# Mutating a minibinder against a DUF3151 domain-containing protein

Our target is a DUF3151 domain-containing protein.

Target sequence: MADSTPSLDASNLLGVPPTLLPEDHPDTEVAAALEADGDPRDLAARFPHSSLVWAELARDALADDDVIAAYAYARTGYHRGLDALRRAGWRGQGPIPASHAPNRGFLRALALLGETSRRIGDEEEAERVRAFLREADPSLVD

Starting binder sequence: FSEEEDRGYLKRKLRRFVKKNAGLPLEDVYKMIYKRILPEDKPMLLEVIEEYKEELRREGRRR

Every complex we discuss is a model, and every binding outcome is a prediction drawn from those models, not a measurement.

## R12H

We begin with R12H, in the binder's first helix, and it is computed to be unfavorable. In the starting design, our baseline, Arg12 lies against the target's Leu34 and Glu35 and forms salt bridges with Glu35 and Glu56. The variant cannot be placed reliably, so we have no new contacts to read. Histidine is shorter and mostly uncharged, which probably makes it a poor partner for those glutamates. We keep arginine.

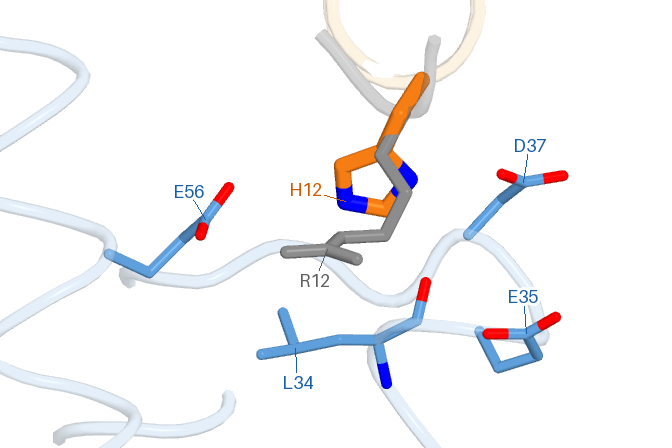
R12H near the target's Leu34, Glu35 and Glu56, with the old side chain gray, the new one orange and target residues blue. Throughout, dashed lines are the polar contacts of just the one model drawn; the text goes by what most predictions agree on, which may be fewer bonds.

## Y9H+R15K+R16M

The combination Y9H+R15K+R16M, on the same helix, is also computed to be unfavorable. In the baseline, Tyr9 rests on the target's Glu56 and Arg59 and hydrogen-bonds to Asp60. The binder's Arg15 pairs with target Asp37, while its Arg16 touches target Pro40 and bridges to Glu56 and Asp60. The variant's position is uncertain. A smaller ring or a lost charge could be responsible, but we cannot separate the mutations.

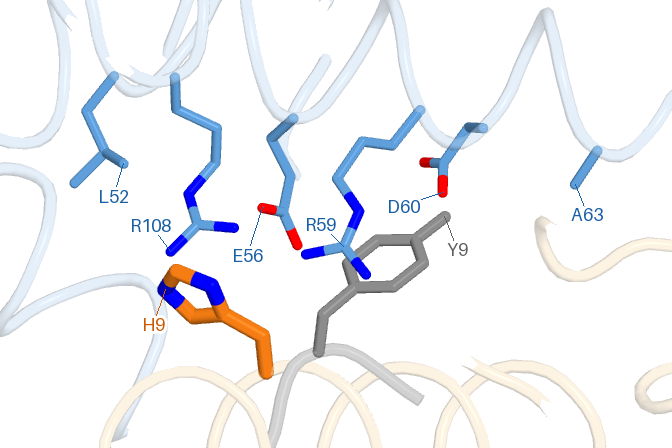
Y9H, with target residues including Glu56, Arg59 and Asp60.

## Y9R

Now take Y9R alone: it is computed to be unfavorable, and the baseline stands. Tyrosine offers a flat ring to the target's Glu56 and Arg59, along with hydrogen bonds to the side chain and backbone of Asp60. With arginine, no dependable arrangement emerges. Although a positive charge might suit the nearby acids, it presumably cannot replace the ring, and target Arg59 may repel it.

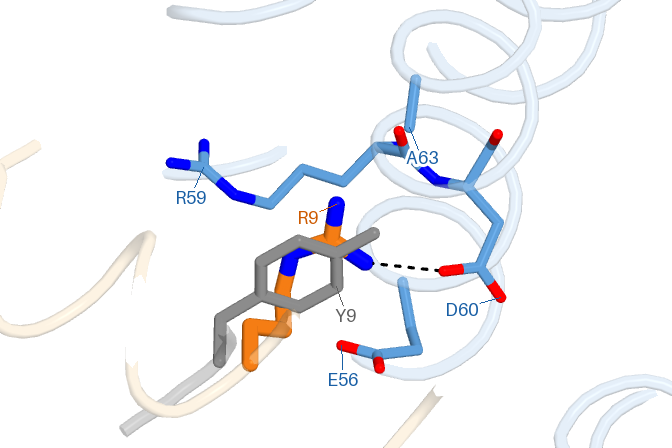
Y9R beside the target's Glu56, Arg59, Asp60 and Ala63.

## Y9D

The opposite charge, Y9D, is likewise computed to be unfavorable. Its contacts are unresolved, but a short acid would sit where the ring met the target's acidic Glu56 and Asp60. Since both charges lose out, the simplest inference is that this position depends on tyrosine's shape and hydrogen bonding.

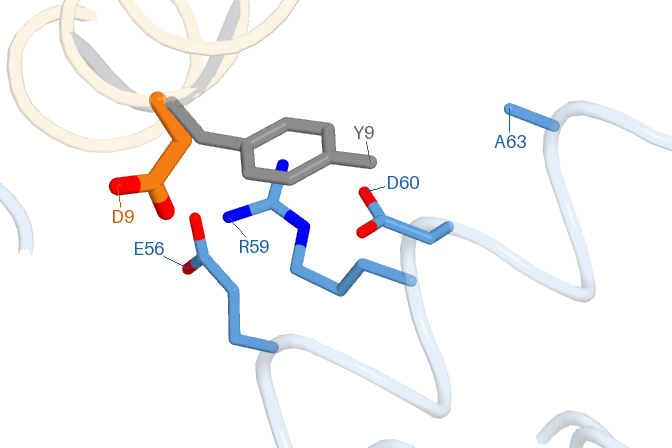
Y9D laid onto the baseline's pose, near target Glu56, Arg59 and Asp60.

## R12Y

For R12Y, the computed effect is unfavorable. Tyrosine could in principle cover the target's Leu34, but it cannot reproduce arginine's salt bridges to Glu35 and Glu56, and the model does not settle on a placement. Taken with histidine, this suggests that a ring is no substitute for a long, positive side chain here.

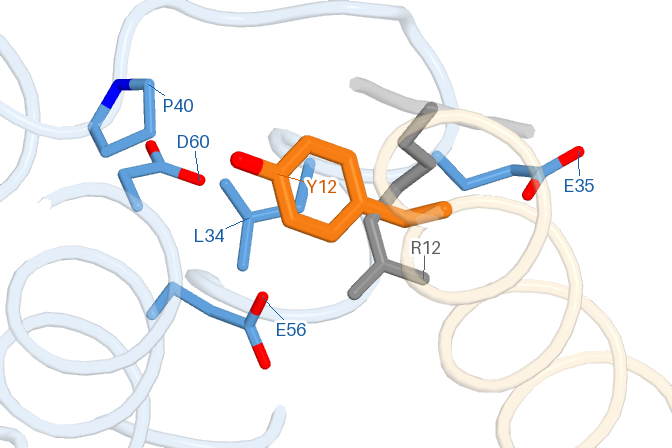
R12Y among target residues including Leu34, Glu35 and Glu56.

## K19R

Farther along the first helix, K19R is computed to be about neutral. Lys19 makes a salt bridge with the target's Asp37. Arginine preserves the charge, which may explain the tolerance, though the variant's geometry is too uncertain to tell us whether the bridge survives. We stay with the starting design.

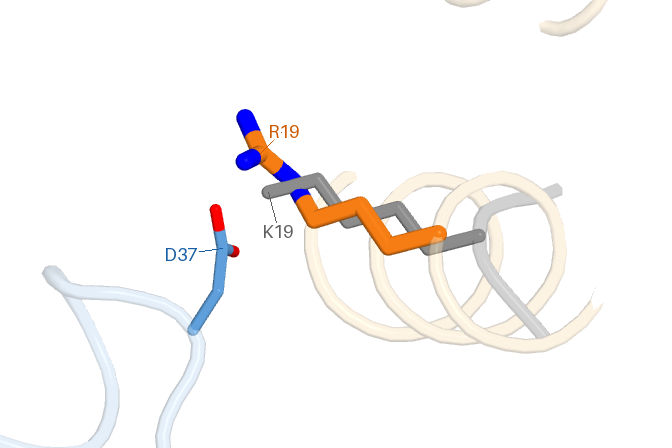
K19R and the target's Asp37.

## K13R

The same exchange in the middle of the helix, K13R, is computed to be favorable. Lys13 pairs with the target's Asp60, whereas Arg13 lies against target Ala63 and forms a salt bridge with Asp64. Its longer reach may be what helps, even though the binder's Arg12 now sits close to a like charge, target Arg59. We carry K13R forward as the baseline.

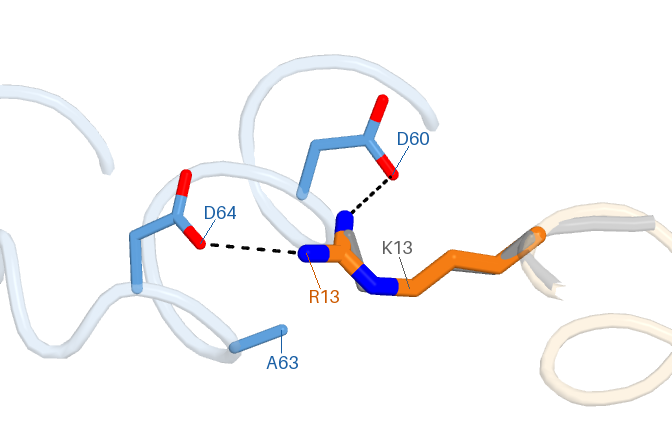
K13R with the target's Asp60, Ala63 and Asp64.

## Y9R on the K13R baseline

On this baseline, Y9R is computed to be strongly unfavorable. Here Tyr9 nestles against the target's Glu56, Arg59 and Asp60, hydrogen-bonding to the Asp60 side chain and to the backbone of Arg59 and Asp60. Arginine again leaves us without a trustworthy complex, so the change at binder position 13 does not seem to relieve the need for tyrosine.

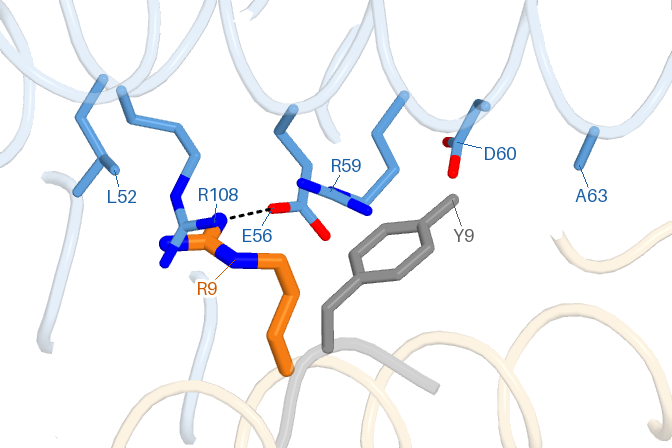
Y9R, with target residues including Glu56, Arg59, Asp60 and Arg108.

## E5W+R12K+R15N

Next comes E5W+R12K+R15N, all in the first helix, and the computed result is highly unfavorable. In the baseline, binder Glu5 pairs with target Arg108, binder Arg12 with target Glu35 and Glu56, and binder Arg15 with target Asp37. Tryptophan and asparagine remove charges, while lysine keeps its charge with less reach. Poorer charge matching is plausible, but we have no reliable new contacts and cannot blame any single mutation.

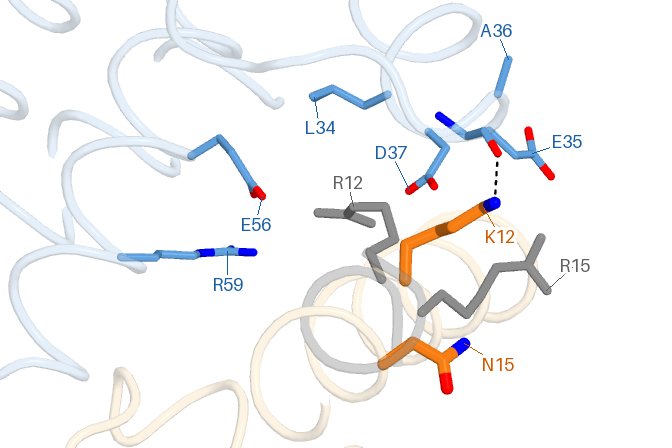
R12K and R15N near target residues including Glu35, Asp37 and Glu56.

## I37V

In the loop after the binder's second helix, I37V is computed to make essentially no difference. Neither isoleucine nor the slightly smaller valine holds a consistent contact with the target, which fits the outcome. The baseline keeps isoleucine.

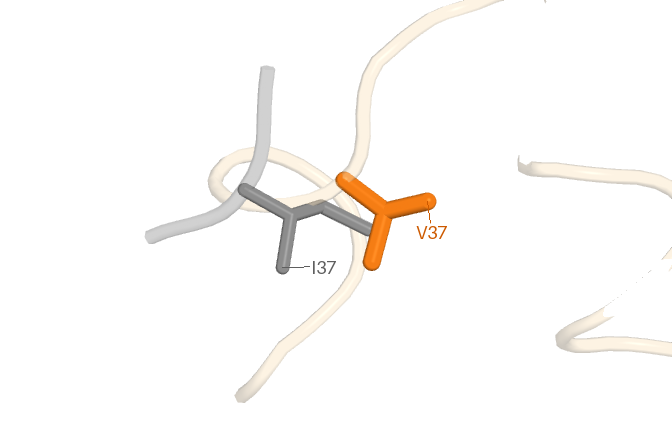
I37V, with no target residue near enough to draw.

## G23K

G23K, in the loop after the first helix, is computed to be neutral as well. Lysine adds a positive charge, but like glycine it finds no lasting partner on the target. Extra charge away from the interface appears to offer little, and we leave it behind.

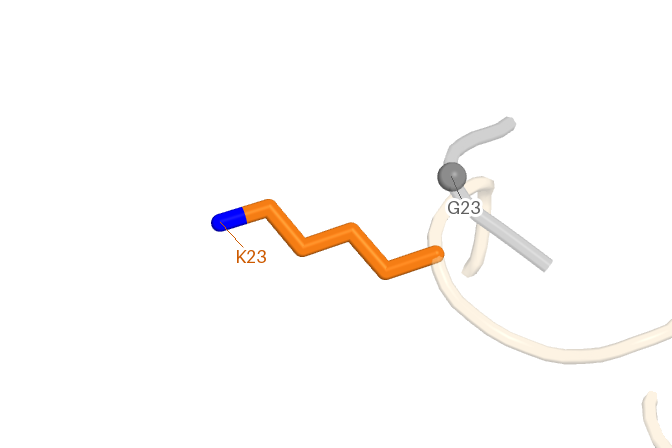
G23K, with no target residue within drawing distance.

## R62N

With R62N, in the third helix near the binder's C-terminus, predicted binding is about unchanged. Neither side chain engages the target persistently, so removing this charge probably costs the interface little. The baseline still carries only K13R.

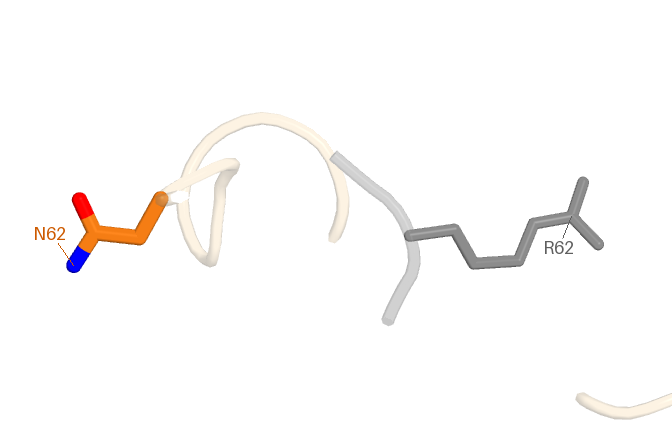
R62N, with the old binder laid onto the new pose and no target residue close enough to show.

## G8Q+V18A+I37V

Together, G8Q+V18A+I37V are computed to be strongly favorable. None of the original residues has a stable target contact. Afterward, Gln8 in the first helix just grazes target Glu35, Ala18 in that helix stays out of contact, and Val37 in the loop brushes target Ala63.

Notice what happens elsewhere. The binder's Leu38 settles against target Leu62 and Ala63, and its Glu5 gains a salt bridge with target Arg104. Binder Arg12 is no longer close to the like charge of target Arg59. In exchange, binder Tyr9 loses its hydrogen bond to that arginine's backbone, and binder Arg13 leaves target Ala63.

Replacing glycine may steady the helix, and the smaller side chains may let the binder seat differently. I37V alone was neutral, however, and the others are not isolated, so the credit belongs to the set. All three join K13R in the baseline.

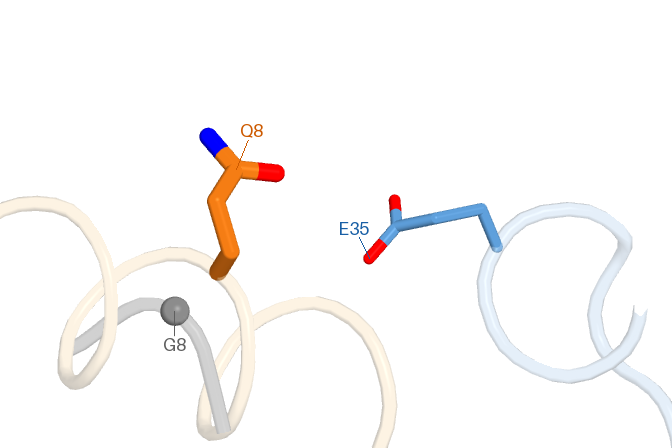
G8Q beside the target's Glu35.

## R13F

R13F is computed to be markedly unfavorable. In this baseline, Arg13 bridges to the target's Asp60 and Asp64. Phenylalanine lies against target Asp60 and Ala63 but offers the acids no countercharge, which likely explains the loss. Elsewhere, binder Glu5 gains packing with target Arg104, while binder Arg12 and Leu38 lose theirs with target Glu35 and Ala63, respectively. We set this variant aside.

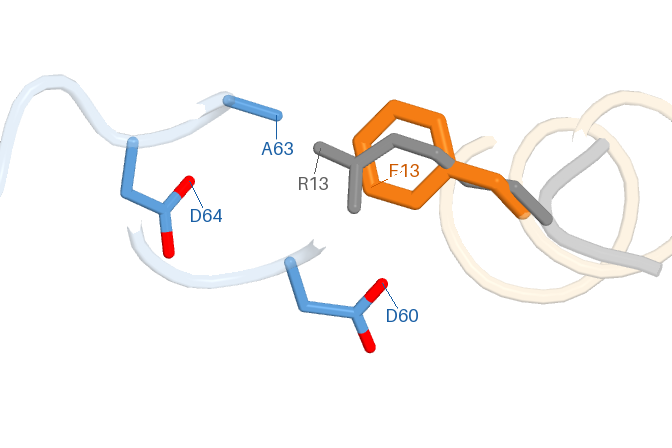
R13F facing the target's Asp60, Ala63 and Asp64.

## R13K

Returning to lysine with R13K is computed to be favorable. Lys13 keeps the salt bridge to target Asp60 and gives up Asp64, which the binder's Arg36 now touches. Binder Phe1 adds contact with target Ala111, and binder Glu5 leans on target Arg104. Meanwhile, binder Tyr9 loses its hydrogen bond to the backbone of target Asp60, and binder Arg12 its packing with target Glu35.

Remember that arginine was preferred earlier. The local contacts do not fully explain the reversal, and the better positive residue seems to depend on the surrounding sequence. Our baseline becomes G8Q+V18A+I37V, with Lys13 restored.

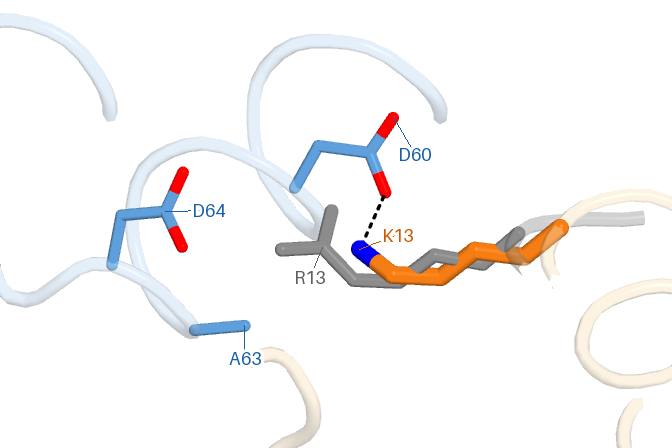
R13K alongside the target's Asp60, Ala63 and Asp64.

## R16T

One helical turn along, R16T is computed to be roughly neutral. Arg16 touches the target's Pro40 and pairs with Glu56, whereas threonine maintains no contact. The contacts do not explain why this costs so little, although the binder's Arg12 also pairs with that glutamate and may suffice. We retain Arg16.

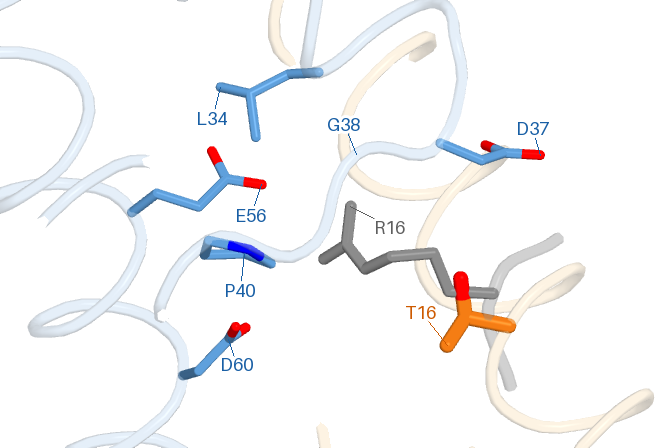
R16T with target residues including Asp37, Pro40 and Glu56.

## Y9D+R12V+K13R

The variant Y9D+R12V+K13R is computed to be very unfavorable. In the baseline, Tyr9 contacts the target's Glu56, Arg59 and Asp60. Binder Arg12 meets target Leu34 and Glu56, and binder Lys13 pairs with target Asp60. No credible placement is found for the variant. Trading the ring for an acid and removing a positive charge probably suit this acidic surface poorly, but we cannot apportion the loss.

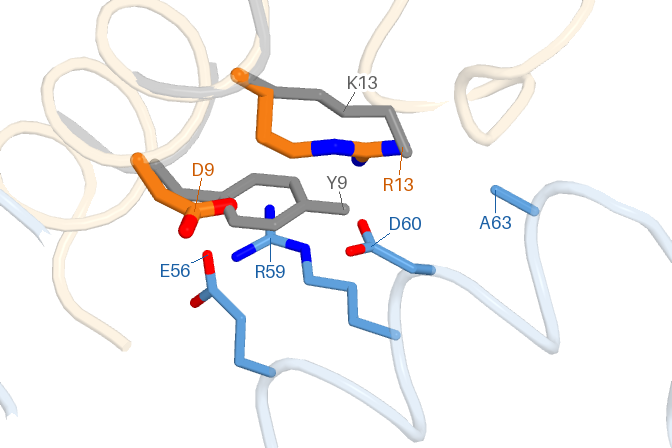
Y9D and K13R laid onto the baseline's pose, near target Glu56, Arg59, Asp60 and Ala63.

## G8Q+V18A+I37V and what the target wants

The best design overall carries G8Q+V18A+I37V. Its predicted binding is far more favorable than that of the start, and its interface is modeled with confidence.

Final binder sequence: FSEEEDRQYLKRKLRRFAKKNAGLPLEDVYKMIYKRVLPEDKPMLLEVIEEYKEELRREGRRR

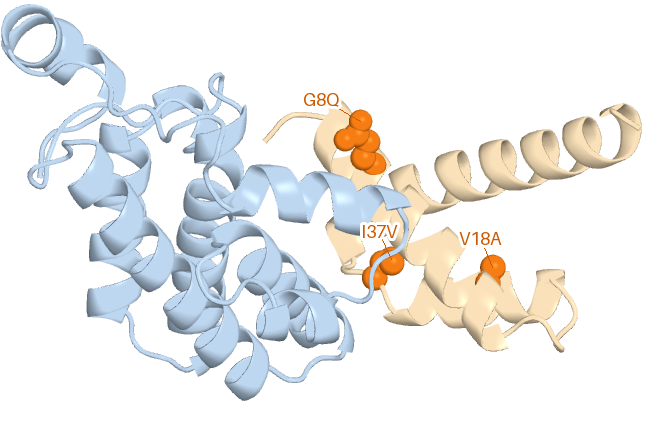
The final complex, with the target pale blue, the binder pale orange and side chains that differ from the start as orange spheres.

So what do the predictions favor? At the center, they favor a helix presenting Tyr9 to the target's Glu56, Arg59 and Asp60, with long, positive side chains nearby. Binder Arg12 serves target Leu34 and Glu56, and binder Arg15 serves target Asp37. Binder position 13 wants a positive charge near target Asp60 and Asp64, with lysine preferred in the final setting.

Around that center, the model pairs the binder's acidic Glu5 with target Arg104, its Asp6 with target Arg59 and Arg108, and its Asp41 with target Arg59. Binder Arg36 reaches target Asp64. Hydrophobic contact comes from binder Phe1, against target Leu107, Arg108, Ala111 and Leu140, and from binder Leu38, against target Leu62 and Ala63. These positions, like Arg15, were never mutated alone, so their requirements are inferred from contacts.

The predictions argue against a charge in place of binder Tyr9 and against rings at positions 12 and 13. They are largely indifferent to the single mutations tried at 16, 19, 23 and 62. And they favor looking beyond the main contacts, because the largest computed gain comes from a set of residues that hardly meet the target at all.